# Shaping a minibinder against a mouse rhodanese-like protein

A leucine on a helix sits at the heart of this binding site, offering a hydrophobic foothold beside an acidic neighbour. It belongs to our target, mouse thiosulfate sulfurtransferase/rhodanese-like domain-containing protein 3.

Target sequence: MLARLVLGTSGRAALGSVEPALGGLKSIWRCSQAFCSTPKGVTYRELKSLLNSKDIMLIDVRNTLEILEQGKIPGSINIPLDEVGEALQMNPVDFKEKYCQVKPSKSDRLVFSCLAGVRSKKAMDTAISLGFNSAQHYAGGWKEWVTYEISEEKQES

Starting minibinder, 67 residues: SRQEMERLMNQLRAEILRKMRRAQRAGRKYRMSKKQRRALRRVLRRAKRMGVSPKLISFYELFLLGQ

Co-folded model of the target and the binder:
């Protein structure tokens, strides 16, 4: 006689009835917010996974000389921060000529990176203002990338 | 890789040429900072070791001489 009872109680946690005040407009707002497609930042592990599956375009907004001196995240393309606004508005032929990549569509997932996250946030905000609503940034930047990659390399050598 | 290095060096070359043209229109010379010139010299030494195109190396050597 017994046993069965226990599970009935846990169903209470799924009772989302705590939002009766979300009528009408609030329901529409909550629905829109719930399906906001882009968290603003990505972590190192998320970025590595996305690069491996080739699900993003990673845009490094450091100066080109910084990348030449310091190194680059594999698979990234370089569009210096002061060029981002113009680059995302130029026609596809000119974009490919200048950056050697197909210009992204507004539906493409763009991830911006820089040294430490400040410039990449600015670039992300610029892209969103131009209609690239899936834009994100890698806040850890090149500094964090190098740190984690060195740690993984020590593990294997 | 050498190919990635050359691609980025070609991109930087284009940036430098644009900045030089802009400065020339304003009646000025485009100048890199002392820190930037040191970084570029290190890059150039590495590019030579990697076997980057002699034409590209020559562009940068001439550019640095004019700085």
């Amino acid at each position: 006689m017994l046993a069965r009872l226990v599970l009935g109680t846990s169903g209470r946690a799924a009772l989302g009835s705590v939002e009766p005040a979300l009528g009408g407009l609030k329901s529409i707002w909550r629905c829109s917010q719930a399906f906001c497609s882009t968290p603003k930042g990505v972590t190192y592990r998320e970025l590595k996974s996305l690069l491996n599956s080739k699900d993003i375009m990673l845009i490094d907004v450091r100066n080109t000389l910084e990348i030449l001196e310091q190194g680059k995240i594999p698979g990234s393309i370089n569009i210096p921060l002061d060029e981002v606004g113009e680059a995302l508005q130029m026609n596809p032929v000119d974009f490919k000529e200048k950056y050697c990549q197909v210009k992204p569509s507004k539906s493409d997932r763009l991830v911006f990176s820089c040294l430490a996250g400040v410039r990449s946030k600015k670039a992300m905000d610029t892209a969103i203002s131009l209609g690239f609503n899936s834009a994100q940034h890698y806040a850890g930047g090149w500094k964090e990338w190098v740190t984690y990659e060195i740690s993984e390399e020590k593990q294997e050598s | 890789s050498r190919q990635e290095m050359e691609r980025l060096m070609n991109q930087l070359r284009a940036e430098i040429l644009r900045k030089m043209r802009r400065a020339q229109r304003a009646g000025r010379k485009y100048r890199m900072s002392k820190k930037q010139r040191r970084a570029l010299r290190r890059v150039l030494r590495r590019a030579k070791r990697m076997g980057v195109s002699p034409k590209l190396i020559s562009f940068y050597e001439l550019f640095l001489l004019g700085q």

That leucine is L68, and the binder's first two helices meet it along with target T64, L65, E69, N78 and E83. All structures and binding outcomes here are computed, with no experiment behind them. Each variant makes replacements in the best binder so far, the parent.

## 1. M9Y

Suppose we introduce M9Y: what happens to binding? Predicted binding stays about level. In helix 1, methionine rests against target L68, whereas tyrosine finds no lasting partner. The binder moves, bringing its R21 against target E69. We keep the parent.

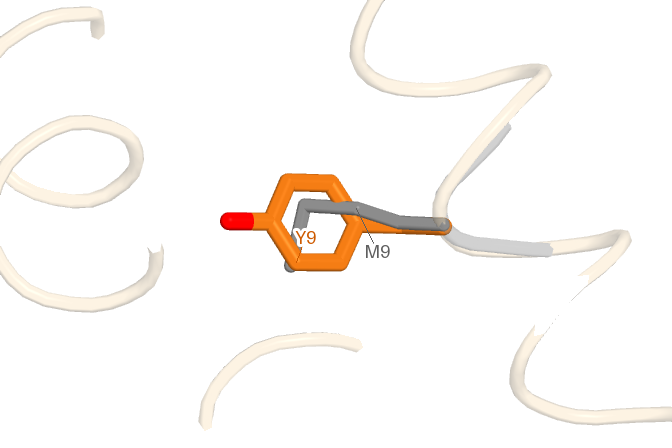
M9Y with the old binder overlaid on the new pose, old side chain gray and new orange; target residues, blue in close-ups, are too distant to draw. These views use one predicted model apiece and draw its polar contacts as dashes; the description keeps to bonds found in a majority of the models.

## 2. M9Y/Q36F

Would M9Y/Q36F make binding worse or better? Neither, by prediction. Binder positions 9 and 36 leave target L68 and L65 for a different arrangement, with Y9 against target L5 and P20, and F36, in helix 2, against target L2. Similar outcomes can hide different interfaces. The parent stays.

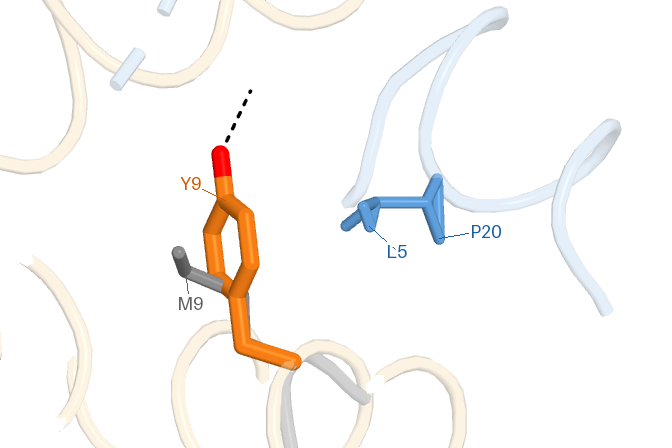
M9Y beside target L5 and P20, with the old binder overlaid on the new pose.

## 3. M9I

If we make M9I, do we lose affinity? No, predicted affinity is kept. Isoleucine meets target L68 as methionine does, plausibly trading one hydrophobic contact for its equal. We leave it behind.

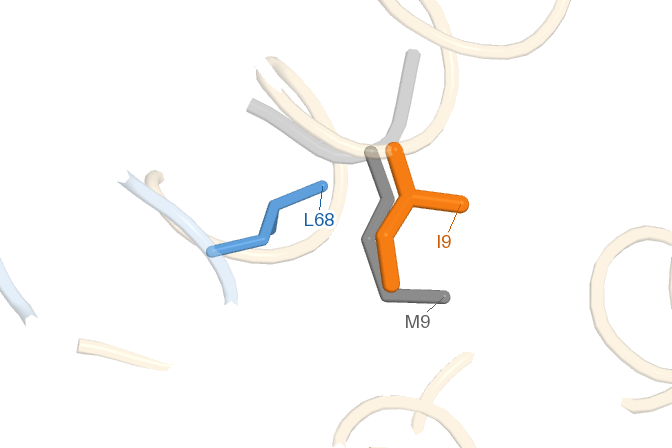
M9I beside target L68.

## 4. E4Q/Q11V

What happens to binding with E4Q/Q11V? It is expected to hold steady. In helix 1, position 4 loses a glancing contact with target K72, and valine cannot reproduce glutamine's hydrogen bonds to target T64 and N78. The binder resettles with its R21 against target E69, perhaps compensating. The parent remains.

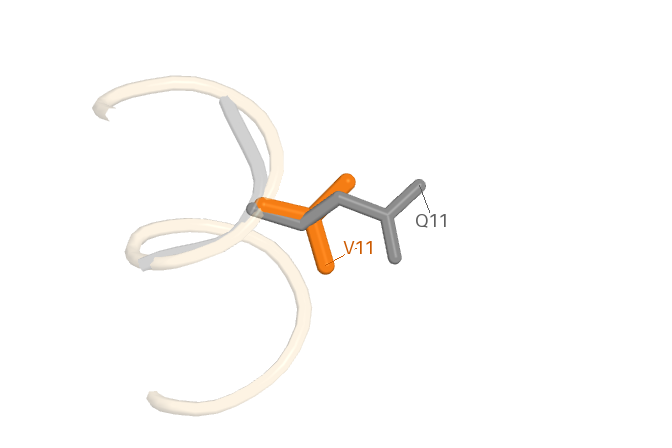
Q11V, with the old binder overlaid on the new pose.

## 5. R18D/A39S

Would R18D/A39S leave us worse or better off? Probably worse, the prediction says. Helix 1 loses the salt bridge from R18 to target E83, which aspartate would tend to repel. In helix 2, serine drops alanine's contacts with target L65 and E69. The binder slides, and its R21, L62 and L65 reach target E69, N78 and Y99, respectively. We retain the parent.

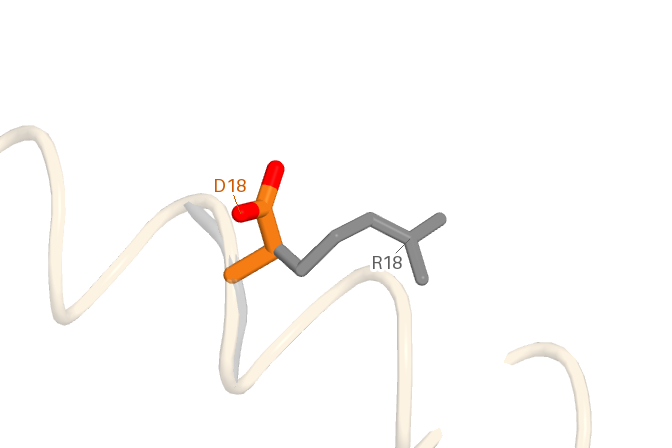
R18D, with the old binder superimposed on the new pose.

## 6. L40K/R46L

Does L40K/R46L cost affinity? Yes, predicted affinity falls. Helix 2 gives up both L40's hydrophobic contact with target L65 and R46's hydrogen bond to the backbone of target L68. The binder moves, and neither new side chain engages. Either loss could matter, and both replacements are dropped.

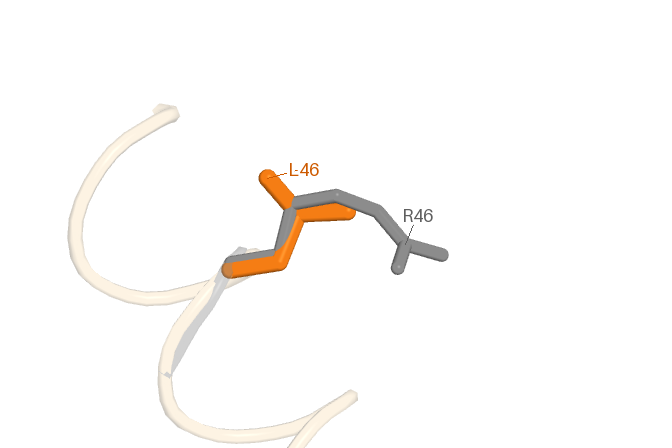
R46L, with the old binder overlaid on the new pose.

## 7. E4D/R18N

Now introduce E4D/R18N: what does binding do? Predicted binding increases greatly. Where E4 only grazes target K72, the shorter aspartate lies against it and forms a salt bridge. N18 gives up arginine's bridge to target E83, but also removes a positive charge near target K98. Binder L8 gains contact with target N78. Either replacement may contribute, and the pair gives us a new parent.

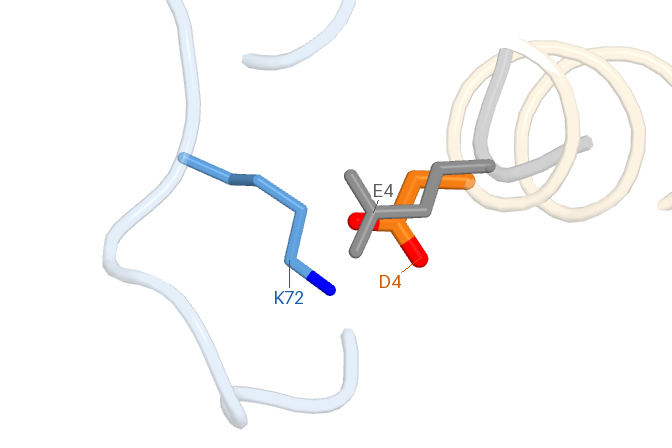
E4D beside target K72.

## 8. L8W/Q11H

Hypothetically, is L8W/Q11H worse or better at binding? Far worse, as modelled. In helix 1, L8's contacts with target T64, L68 and N78 vanish, along with Q11's hydrogen bonds to N78. The binder docks differently, perhaps because the rings fit poorly here. We keep the parent.

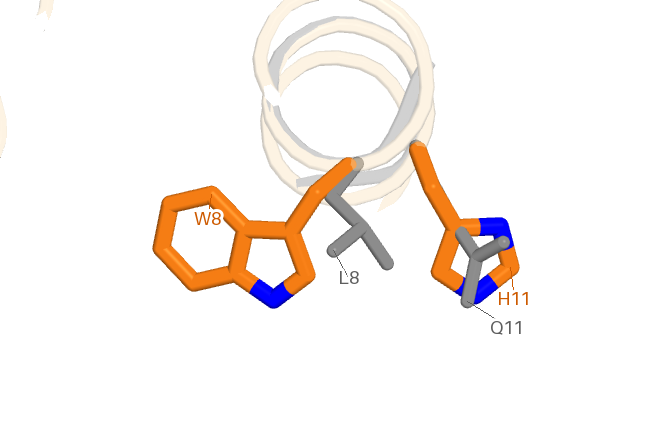
L8W/Q11H, with the old binder superimposed on the new pose.

## 9. M9L

If we make M9L, do we lose affinity? No, we gain predicted affinity. Leucine keeps methionine's contact with target L68, while binder L12 loses touch with target L65. The contacts do not explain why leucine helps where isoleucine, in an earlier parent, does not. This variant becomes the parent.

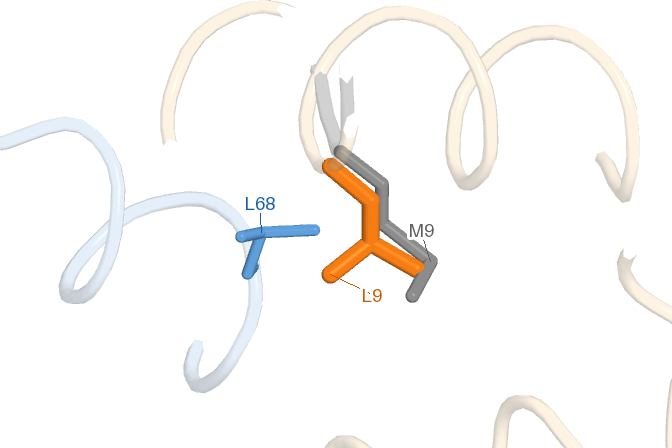
M9L beside target L68.

## 10. R7M

What happens when we introduce R7M? Computed binding stays about the same. This helix 1 position trades contact with target C100 for a light brush against K72, and binder Q11 loses its hydrogen bond to target T64. Neither lost contact seems essential. The parent stands.

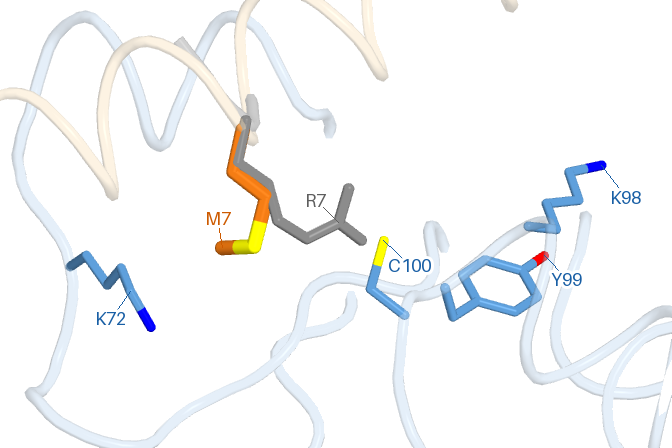
R7M with target K72, K98, Y99 and C100.

## 11. E15Q/K35R

Would E15Q/K35R bind worse or better? Slightly better, by prediction. In helix 1, glutamine preserves the hydrogen bond to target T64 while removing a negative charge near target E83. In helix 2, arginine forms a salt bridge with target E69, where lysine has no regular partner. Either could supply the gain, although binder Q11 loses its bond to target T64. We carry both forward.

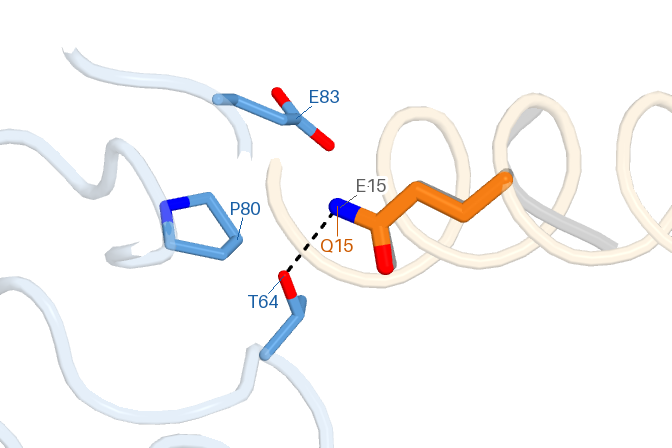
E15Q with target T64, P80 and E83.

## 12. L9M/L12H

Do we lose affinity with L9M/L12H? Yes, predicted affinity falls sharply. Both positions lose target L68, position 12 also loses target T64, and the binder adopts another arrangement. Since methionine serves at position 9 in earlier parents, suspicion falls on polar histidine in helix 1's hydrophobic face, though it is not tested alone. The parent stays.

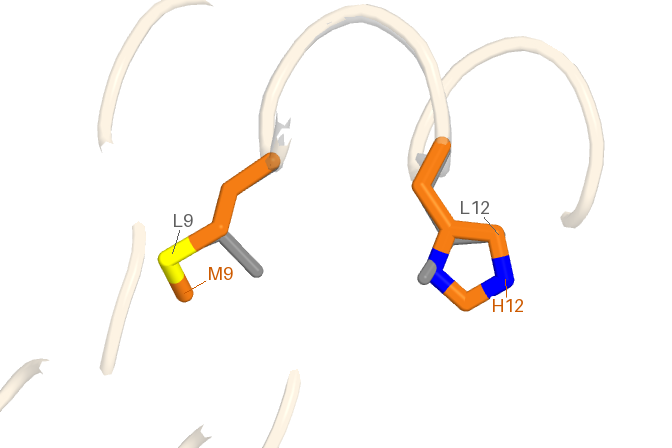
L9M/L12H, with the old binder overlaid on the new pose.

## 13. R7Q/S58E

Suppose we introduce R7Q/S58E: how does binding respond? It hardly changes in the prediction. Arginine's contact with target C100 gives way to faint contacts with Y99 and C100, while position 58, in helix 3, remains unengaged. Binder R35 and A39 lose their hold on target E69, with little apparent net cost. We adopt neither replacement.

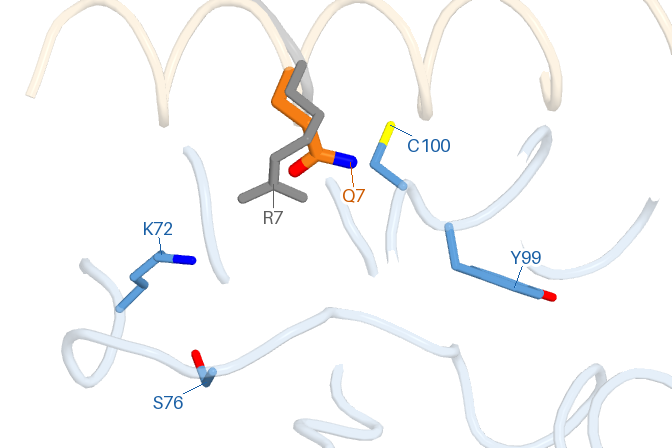
R7Q with target K72, S76, Y99 and C100.

## 14. L8A/A39R

Would L8A/A39R make a worse binder or a better one? A much worse one, as computed. Position 8 leaves target T64 and L68 for L2. Position 39 leaves target L65 and E69 to meet V6 and hydrogen-bond to the backbone of L5. Shrinking one interface residue while enlarging another may spoil the original fit and explain this relocation. We keep the parent.

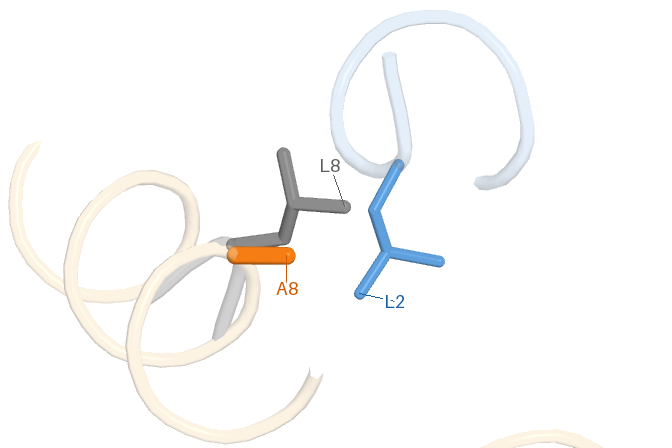
L8A beside target L2, with the old binder overlaid on the new pose.

## 15. Q11E

If we make Q11E, does affinity suffer? Yes, predicted affinity drops steeply. Glutamine hydrogen-bonds to both the side chain and backbone of target N78; with glutamate, the binder cannot be placed reliably. Adding a charge while removing a hydrogen-bond donor may be responsible. Lost bonds alone seem insufficient, since neutral valine is tolerated in E4Q/Q11V. The parent remains.

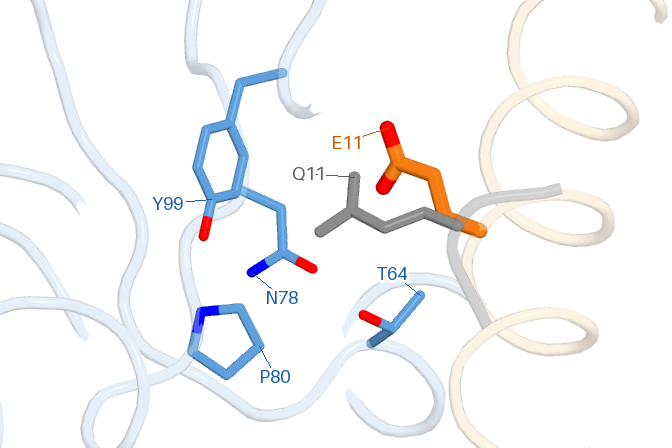
Q11E with target T64, N78, P80 and Y99.

## 16. Q15L/V43W

What happens to binding with Q15L/V43W? Modelled binding decreases greatly. Position 15 exchanges its hydrogen bond to target T64 for contact with L65. In helix 2, valine lies against target L68 and E69, whereas tryptophan meets I67 and L68 and bonds to the latter's backbone. As the binder moves, its R7 bonds to the backbone of target C100, and its L8 and L12 reach target K72 and L65, respectively. But binder D4 loses its salt bridge and L8 leaves target T64 and L68, apparently outweighing those gains. We retain the parent.

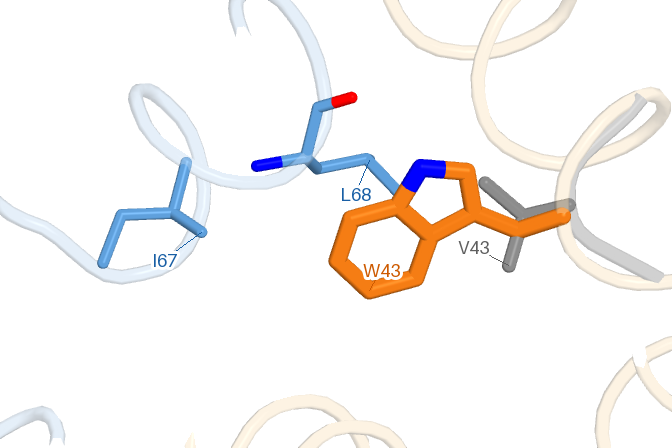
V43W beside target I67 and L68, with the old binder overlaid on the new pose.

## What does this target want?

The best design overall is variant 11, which carries E4D/M9L/E15Q/R18N/K35R and is predicted to bind far better than the start, with a confidently modelled interface.

Final sequence: SRQDMERLLNQLRAQILNKMRRAQRAGRKYRMSKRQRRALRRVLRRAKRMGVSPKLISFYELFLLGQ

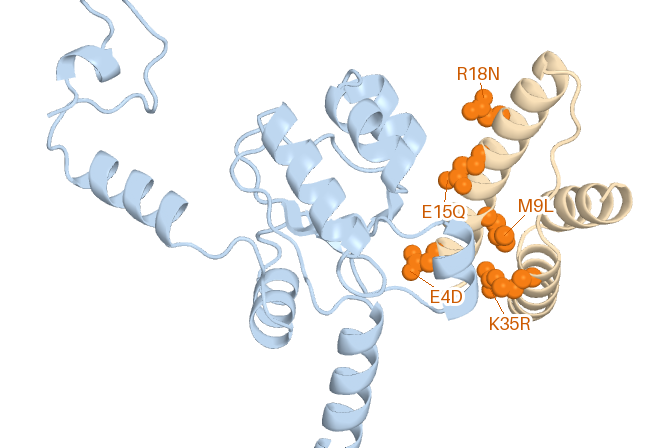
The final complex, target pale blue and binder pale orange, with side chains that differ from the start as orange spheres.

The predictions favor an aliphatic centre: binder leucines 8, 9 and 12 around target L68, with A39, L40 and V43, joined by Q36, covering target L65, L68 and E69. Beside it, they favor neutral amides, with binder Q11 bonding to target N78 and Q15 to target T64.

At the rim, they favor complementary charges, with binder D4 facing target K72 and binder R35 and R42 facing target E69, while binder R46 bonds to the backbone of target L68. Binder position 7 tolerates change, and position 18 needs no salt bridge.

They argue most directly against glutamate at binder position 11. Paired replacements also caution against resizing L8, placing polar or charged side chains at 12, 39 or 40, putting leucine at 15 or 46, and adding bulk at 43.